Side-chain requirements for an antibody against an enterobacterial stress response protein

The target is a stress response protein from Enterobacteriaceae, possibly a single domain of it: MQKKMTVDFANTMHDGASVSLRGNLISHKGEDRYVFRDKSGEINVVIPAAVFDGREVQPDQMINISGSLDKKSAPAVVRVTHLQK

The starting binder is an antibody Fv with a heavy chain (HC) and a light chain (LC): VH: DVQLQESGPSLVKPSQTLSLTCSVTGDSISNSAWSWIRKFPGNRLEYMGYVFDERLKKYNPSLKSRISITRDTSKNQYYLDLNSVTTEDTATYYCANGRLDYWGQGTLVTVSA VL: DIVLTQSPATLSVTPGNSVSLSCRASQSIEEMLHWYQQKSHESPRLLIKYADELESGIPSRFRGRGRGTRFRLSINSVETEDFGMYFCQQAFRLPFTFGGGTKLEIK

Co-folded model of the target and the binder:
């Protein structure tokens, strides 16, 4: 169940879909909002502090994230529930 | 059980706009992405693009200046408009959901003078 | 664009025998390769997603494998309903692209 997809493919899925991505956090938008980039493109993500669990993530560190698409948000975001270095 | 059905003209003249409708039953279109794909004579498939809403849609760059994909959630329909067609746009046109696991039956559109 | 090259173009087989179809990508697409079947006068039917995951309702005689640039679809003990066209599709990056297809026909 841990097959990684791409940002481009995730954007074709339904609202609320479970997604699993591998890439980088390249920008912090404030609070718990970030820009995530992979080989196909960029997507906004919401990563609560508890999901970081005290870890620091640099822009050049590849991470795996999983969560759900929220396409009702403007802009659409992945609401991250799990982060792994 | 999602079902998709293409409708529209089967013959379009060169330089006109090809306009197709996809009617979706079995689910609301408002929470999913919806795609158009076409199959040329000779079995070549081309992904044309998808629409989720006005803010989130993507088109094949080869068609970007000519293509528009829109939706009407009140009718549970989404649409393809392809401008300035030539005979090279003759193909069977399919609507499908974003993941491409539900497809319509396809509609042949011939572009001919 | 990512080019997918399928081979062979046509594959003739007697029912009961097994076959293997090839799809090669012009650059790595990791596991983001899907396989479709299209019979005459029908729409495409998803068989395999993410290179090796069998879609619900697809018989287990279909198997996918591969990663990166080289992918194969195998059909163990071909049945008469399996004849038709087979397409690979990359779902790695827009625009998504399809291979040229392999026609599976009765020998």
């Amino acid at each position: 169940m841990q097959k990684k997809m791409t940002v481009d493919f995730a954007n074709t899925m339904h609202d609320g879909a479970s997604v699993s991505l591998r890439g980088n956090l390249i920008s912090h938008k404030g609070e718990d909002r970030y820009v995530f980039r992979d080989k196909s493109g960029e997507i906004n993500v919401v990563i609560p502090a508890a999901v970081f669990d005290g870890r620091e993530v640099q822009p050049d560190q590849m991470i795996n994230i999983s969560g759900s698409l929220d396409k009702k948000s403007a802009p659409a975001v992945v609401r991250v529930t799990h982060l792994q270095k | 059980d999602v079902q998709l059905q293409e409708s529209g003209p089967s013959l379009v003249k060169p330089s006109q706009t090809l306009s197709l409708t996809c009617s979706v039953t079995g689910d609301s279109i408002s929470n999913s992405a919806w795609s158009w794909i076409r199959k040329f004579p000779g079995n070549r498939l081309e992904y044309m693009g998808y629409v989720f809403d006005e803010r989130l849609k993507k088109y094949n760059p080869s068609l970007k200046s000519r293509i528009s994909i829109t939706r009407d959630t009140s009718k549970n329909q989404y649409y393809l408009d392809l401008n300035s067609v030539t005979t090279e746009d003759t193909a069977t046109y399919y609507c499908a959901n974003g993941r491409l696991d539900y497809w319509g039956q396809g509609t042949l559109v011939t572009v001919s003078a | 664009d990512i080019v997918l090259t399928q081979s062979p173009a046509t594959l003739s087989v007697t029912p009961g025998n097994s076959v293997s179809l090839s799809c090669r990508a012009s650059q790595s697409i990791e596991e983001m390769l899907h396989w479709y079947q299209q019979k005459s006068h029908e729409s495409p039917r998803l068989l395999i997603k993410y290179a090796d995951e069998l879609e619900s309702g697809i018989p287990s005689r279909f198997r996918g494998r591969g990663r990166g640039t080289r992918f194969r679809l195998s059909i163990n003990s071909v049945e008469t309903e399996d004849f038709g066209m087979y397409f690979c599709q990359q779902a790695f990056r827009l625009p998504f692209t399809f291979g040229g297809g392999t026609k599976l026909e009765i020998k």

Residues are numbered sequentially along each chain rather than by an antibody scheme, and those without an HC or LC label belong to the target. The site comprises the helical residues D8, F9, N11 and T12, together with loop residues K3 to T6, M13 to D15, K39, S40, K71, K72, A74 and A76. All structures and binding effects described here are computed, not measured.

The first round changes Y to N at HC position 50 (CDR-H2) and A to G at LC position 91 (CDR-L3). The tyrosine rests against N11 and T12, and the alanine against F9. The variant is predicted to bind far less strongly than the current lead, here the starting design. HC N50 only grazes T12, and LC G91 only grazes T6 and F9. Both edits remove surface that covered the helix, so either could be responsible.

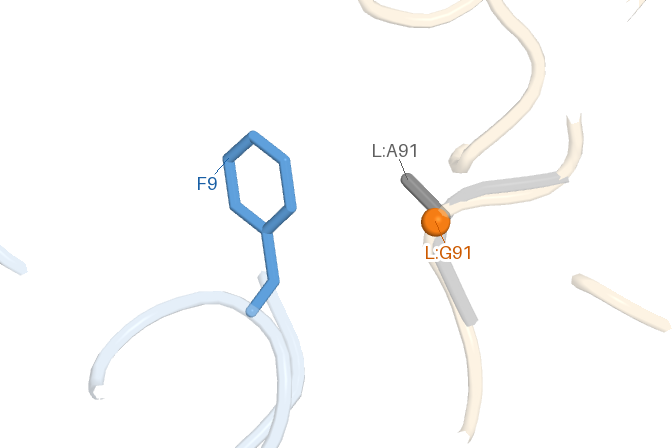
A to G at LC position 91 beside target F9, with the old side chain in gray, the new one in orange and target residues in blue. Dashes in these pictures mark polar contacts in a single prediction; the text goes by what most predictions agree on, which may be fewer bonds.

Round 2 changes E to D at LC position 30 (CDR-L1), which brushes K39, and F to A at LC position 96 (CDR-L3), which lies against F9 and T12. The variant loses much of its predicted affinity. No reliable bound arrangement emerges, so its contacts cannot be read. Removing an aromatic ring from the helix is a plausible cause, although the two edits are not separated.

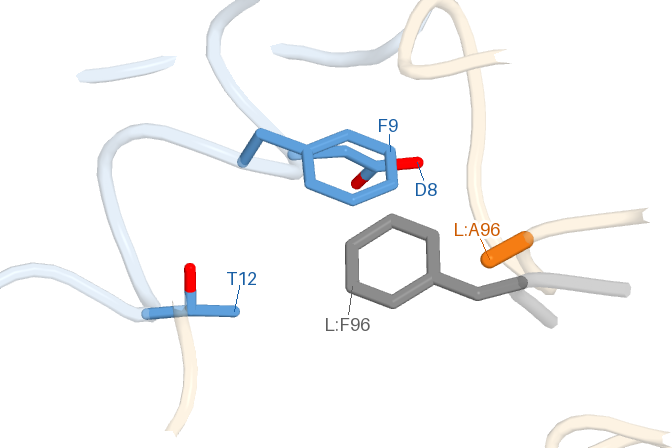
F to A at LC position 96, with target D8, F9 and T12.

Round 3 changes M to V at LC position 32 (CDR-L1), where the methionine nestles against M5 and F9. In the model, this is a large setback. Valine makes only glancing contact with K4 and T6, although LC Y50 now meets M5. A short, branched side chain probably cannot reach the hydrophobic pair as flexible methionine does.

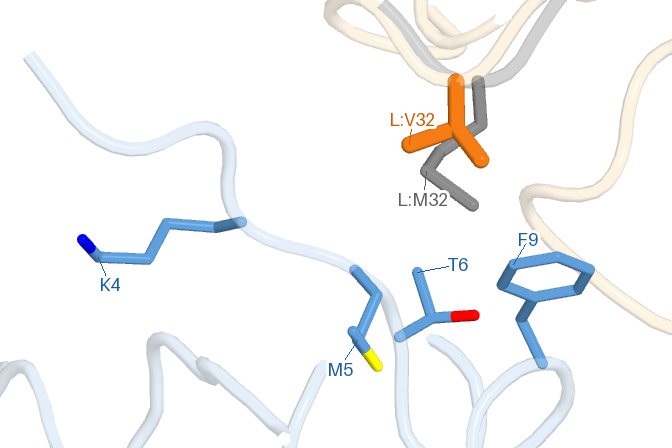
M to V at LC position 32, with target K4, M5, T6 and F9.

Round 4 changes A to L at HC position 33 (CDR-H1), where the methyl group sits against T12. Computed binding is far weaker than that of the current lead. The complex cannot be placed with confidence, and one reasonable inference is that leucine is too large for the space beside T12.

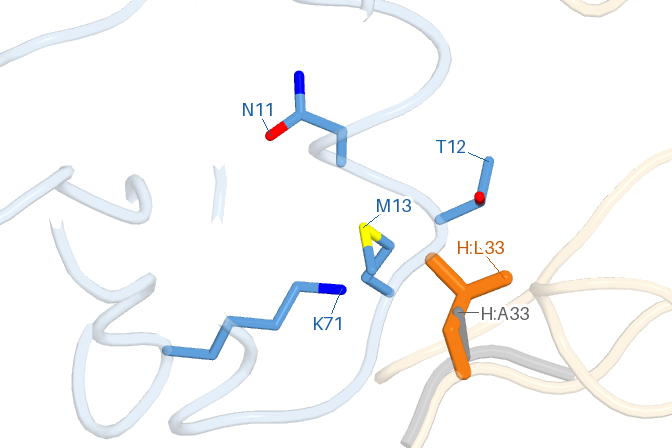
A to L at HC position 33, with target N11, T12, M13 and K71.

Round 5 changes E to D at LC position 53 (CDR-L2), which lies alongside K3. The variant is expected to keep about the same affinity, and the edit is not retained. Aspartate forms a salt bridge with K3, but such pairs often yield little when water competes for both charges.

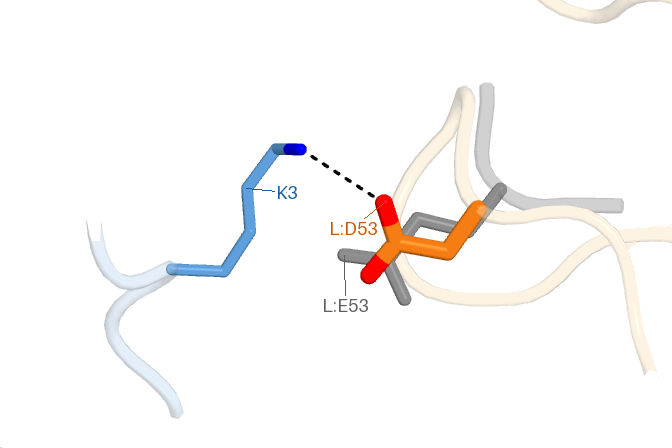
E to D at LC position 53, with target K3.

Round 6 changes N to S at HC position 31 (CDR-H1), whose backbone hydrogen-bonds to the backbone of D15. The prediction is a neutral change, and asparagine stays. Serine preserves the bond, as befits an interaction that does not involve the side chain.

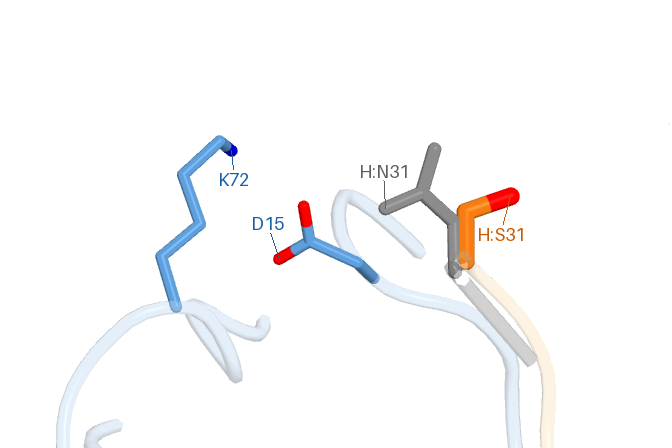
N to S at HC position 31, with target D15 and K72.

Round 7 changes L to N at HC position 56 (CDR-H2), where leucine leans on K71. The variant is predicted to bind more strongly and becomes the current lead. Asparagine only skims N11, K71 and A76, so its contacts do not explain the gain. A small polar group may simply suit these largely polar surroundings better.

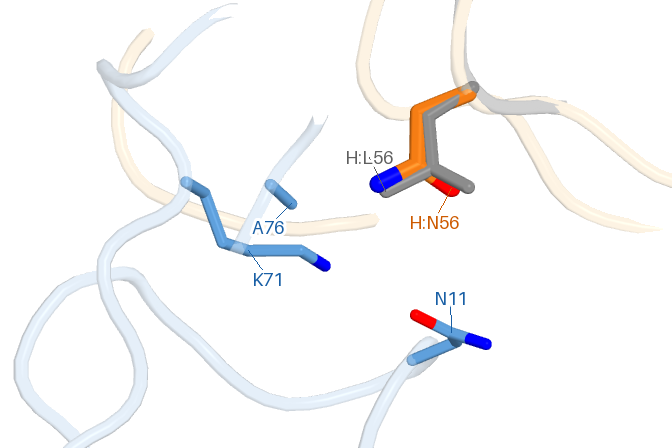
L to N at HC position 56, with target N11, K71 and A76.

Round 8 changes R to D at HC position 99 (CDR-H3), where arginine lies against F9 and M13. The variant loses affinity in the model. Aspartate gives up F9 and has only slight contact with T12 and M13. A carboxylate held close to the backbone is probably a poor neighbour for this hydrophobic patch.

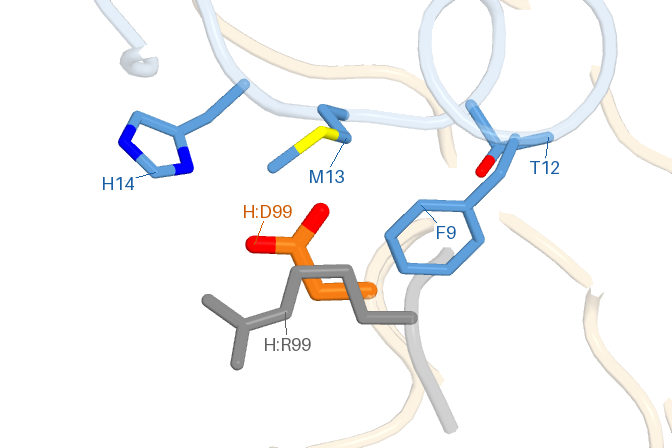
R to D at HC position 99, with target F9, T12, M13 and H14.

Round 9 changes N to K at HC position 31. In the current lead, this asparagine hydrogen-bonds to K72 as well as to the D15 backbone. The computed effect is neutral, and the edit is set aside. Lysine keeps the backbone bond and loses the one to K72, again suggesting that the main chain matters most here.

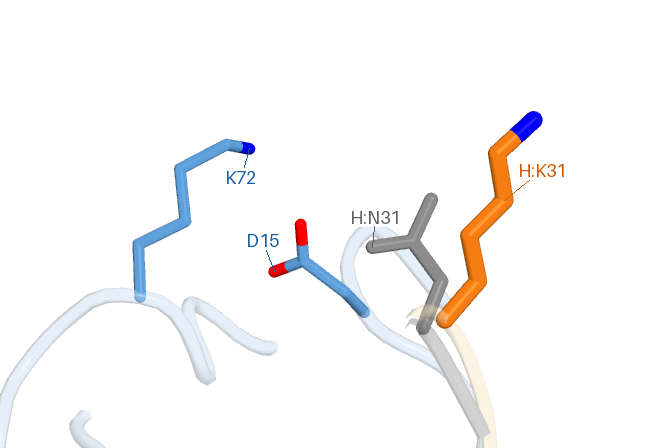
N to K at HC position 31, with target D15 and K72.

Round 10 changes F to Y at HC position 52 (CDR-H2) and F to L at LC position 92 (CDR-L3). The HC ring rests on K71, while the LC residue covers T6 and K39 and hydrogen-bonds to T6 through its backbone. Predicted binding falls far below that of the current lead. Yet all these contacts persist, and LC Y50 adds one with M5. The contacts leave the loss unexplained, and neither edit can be singled out.

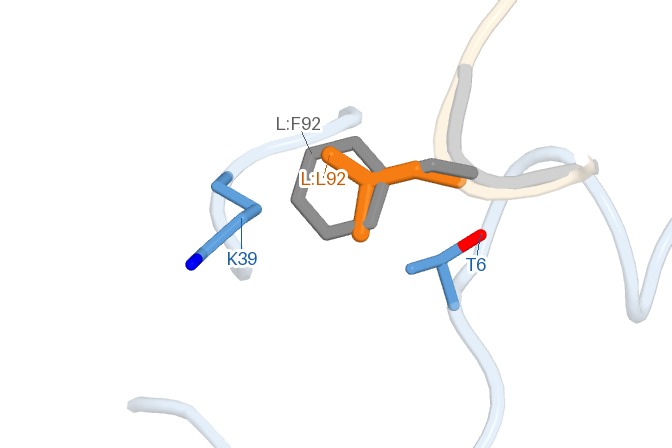
F to L at LC position 92, with target T6 and K39.

Round 11 changes R to A at HC position 99, again replacing the arginine that meets F9 and M13. The variant gains predicted affinity and becomes the current lead. Alanine gives up M13 but still touches F9, and its backbone now hydrogen-bonds to that of T12. Read with the aspartate result, this suggests that a small, uncharged side chain lets the loop settle against the helix.

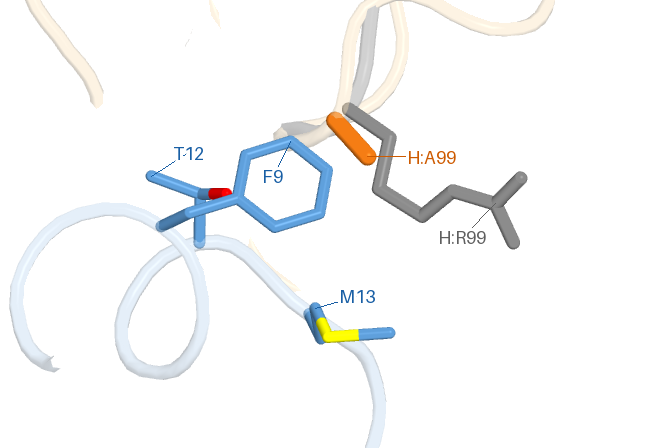
R to A at HC position 99, with target F9, T12 and M13.

Round 12 changes S to N at HC position 32 (CDR-H1), which sits against H14, and D to N at HC position 53 (CDR-H2), which has no consistent target contact. The computed result is an improvement, and both edits enter the current lead. HC N32 stays against H14 and adds a hydrogen bond to its backbone, while HC N53 merely brushes K71. The longer reach of the amide at HC position 32 is an attractive explanation, but neither edit is tested alone.

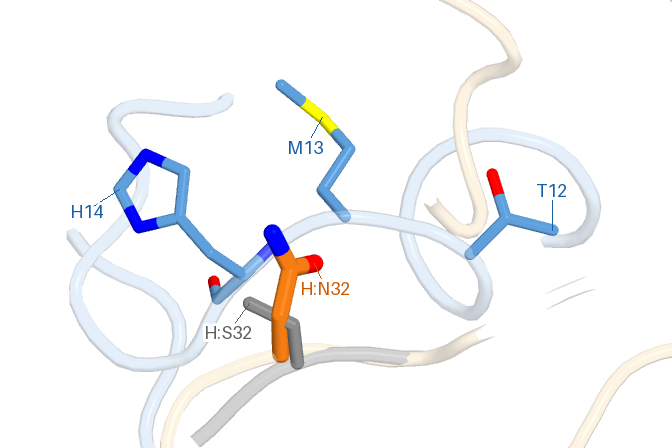
S to N at HC position 32, with target T12, M13 and H14.

Round 13 changes E to S at LC position 53, the glutamate beside K3. The variant is modelled to bind about as strongly as the current lead, which stands. Serine scarcely reaches K3. Together with the aspartate variant, this implies that neither charge nor length matters much here.

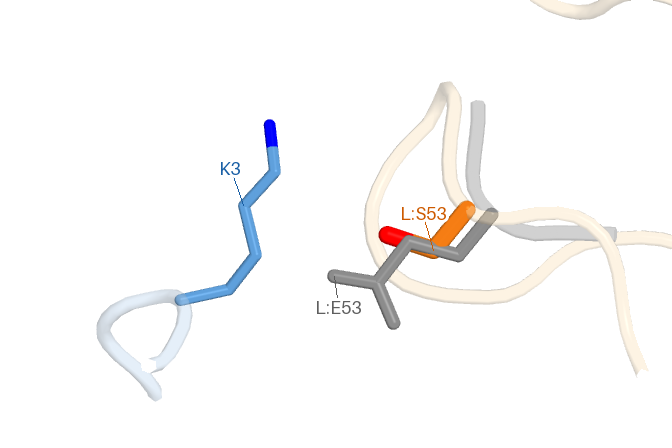
E to S at LC position 53, with target K3.

Round 14 changes Y to H at HC position 50, which covers N11 and T12, and G to P at HC position 98 (CDR-H3), which now only grazes T12. Predicted affinity drops sharply. Proline presses against T12, but histidine hardly reaches it. Also lost are the hydrogen bond from HC N31 to K72, a salt bridge from HC K58 to D8, and the contact of HC A99 with F9. The smaller ring or the stiffened loop may shift the whole interface.

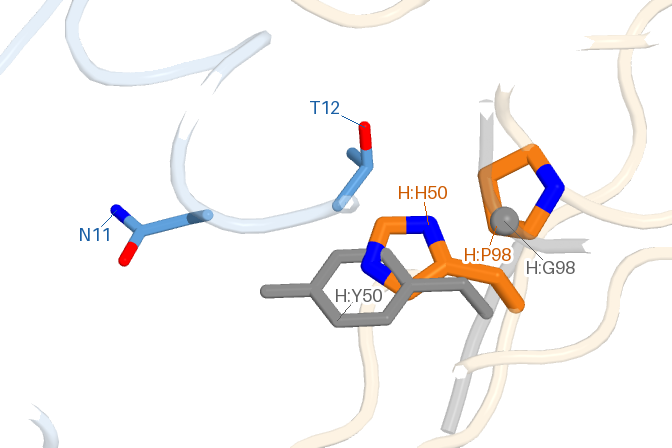
Y to H at HC position 50 and G to P at HC position 98, with target N11 and T12.

Round 15 changes D to E at LC position 52 (CDR-L2), which forms a salt bridge with K3. The modelled change is neutral and is not carried forward. Glutamate finds no lasting contact, and LC E53 also leaves K3, so this lysine appears to contribute little.

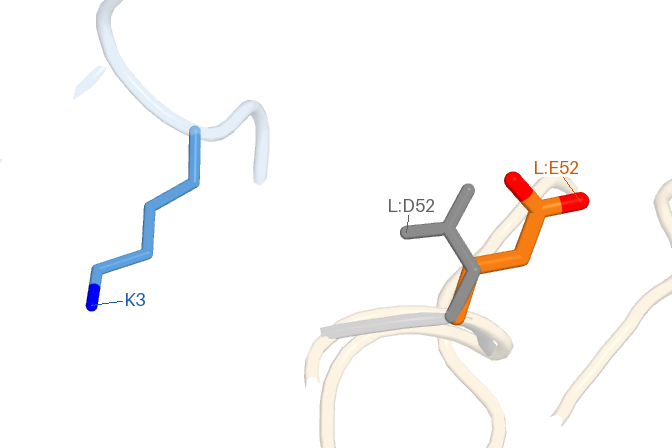
D to E at LC position 52, with target K3.

Round 16 changes Y to A at LC position 50 (CDR-L2), whose ring lies against K3 and F9. The variant is predicted to bind about as strongly as the current lead, which is kept. Alanine hydrogen-bonds to K3 through its backbone, and HC F52 picks up contact with D15. These gains may offset the missing ring, or the ring may matter little.

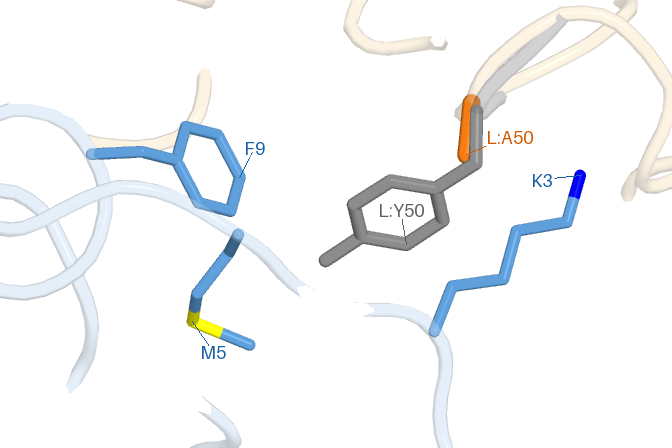
Y to A at LC position 50, with target K3, M5 and F9.

The best design overall is that of round 12, which has a confidently modelled interface and is predicted to bind far more strongly than the start. It carries four HC edits, S to N at position 32, D to N at position 53, L to N at position 56 and R to A at position 99: VH: DVQLQESGPSLVKPSQTLSLTCSVTGDSISNNAWSWIRKFPGNRLEYMGYVFNERNKKYNPSLKSRISITRDTSKNQYYLDLNSVTTEDTATYYCANGALDYWGQGTLVTVSA VL: DIVLTQSPATLSVTPGNSVSLSCRASQSIEEMLHWYQQKSHESPRLLIKYADELESGIPSRFRGRGRGTRFRLSINSVETEDFGMYFCQQAFRLPFTFGGGTKLEIK

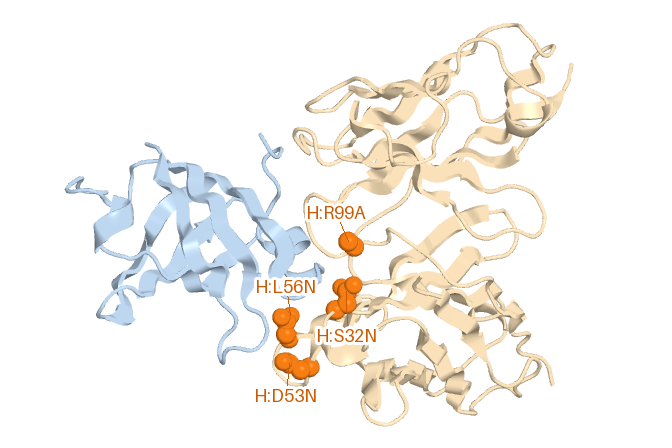
The whole final complex, with the target in pale blue, the binder in pale orange and side chains that differ from the start as orange spheres.

The predictions favor a binder that fits closely around F9 and T12 on the helix and reaches neighbouring M5. This calls for a long, flexible hydrophobic side chain at LC position 32 and small, uncharged ones at HC positions 33 and 99. It probably also calls for keeping HC Y50, F52 and G98 and LC A91, F92 and F96, although these are only ever replaced in pairs. Around this core, the predictions favor asparagine at HC position 56, and at HC positions 32 and 53 taken together. HC position 31 seems to need only its backbone bond to D15, and LC positions 50, 52 and 53, facing K3, tolerate the single edits tried. The changes to avoid, by the same predictions, are added bulk at HC position 33, a short branched residue at LC position 32, an acid at HC position 99 and, less certainly, removal of the aromatic rings that cover T12.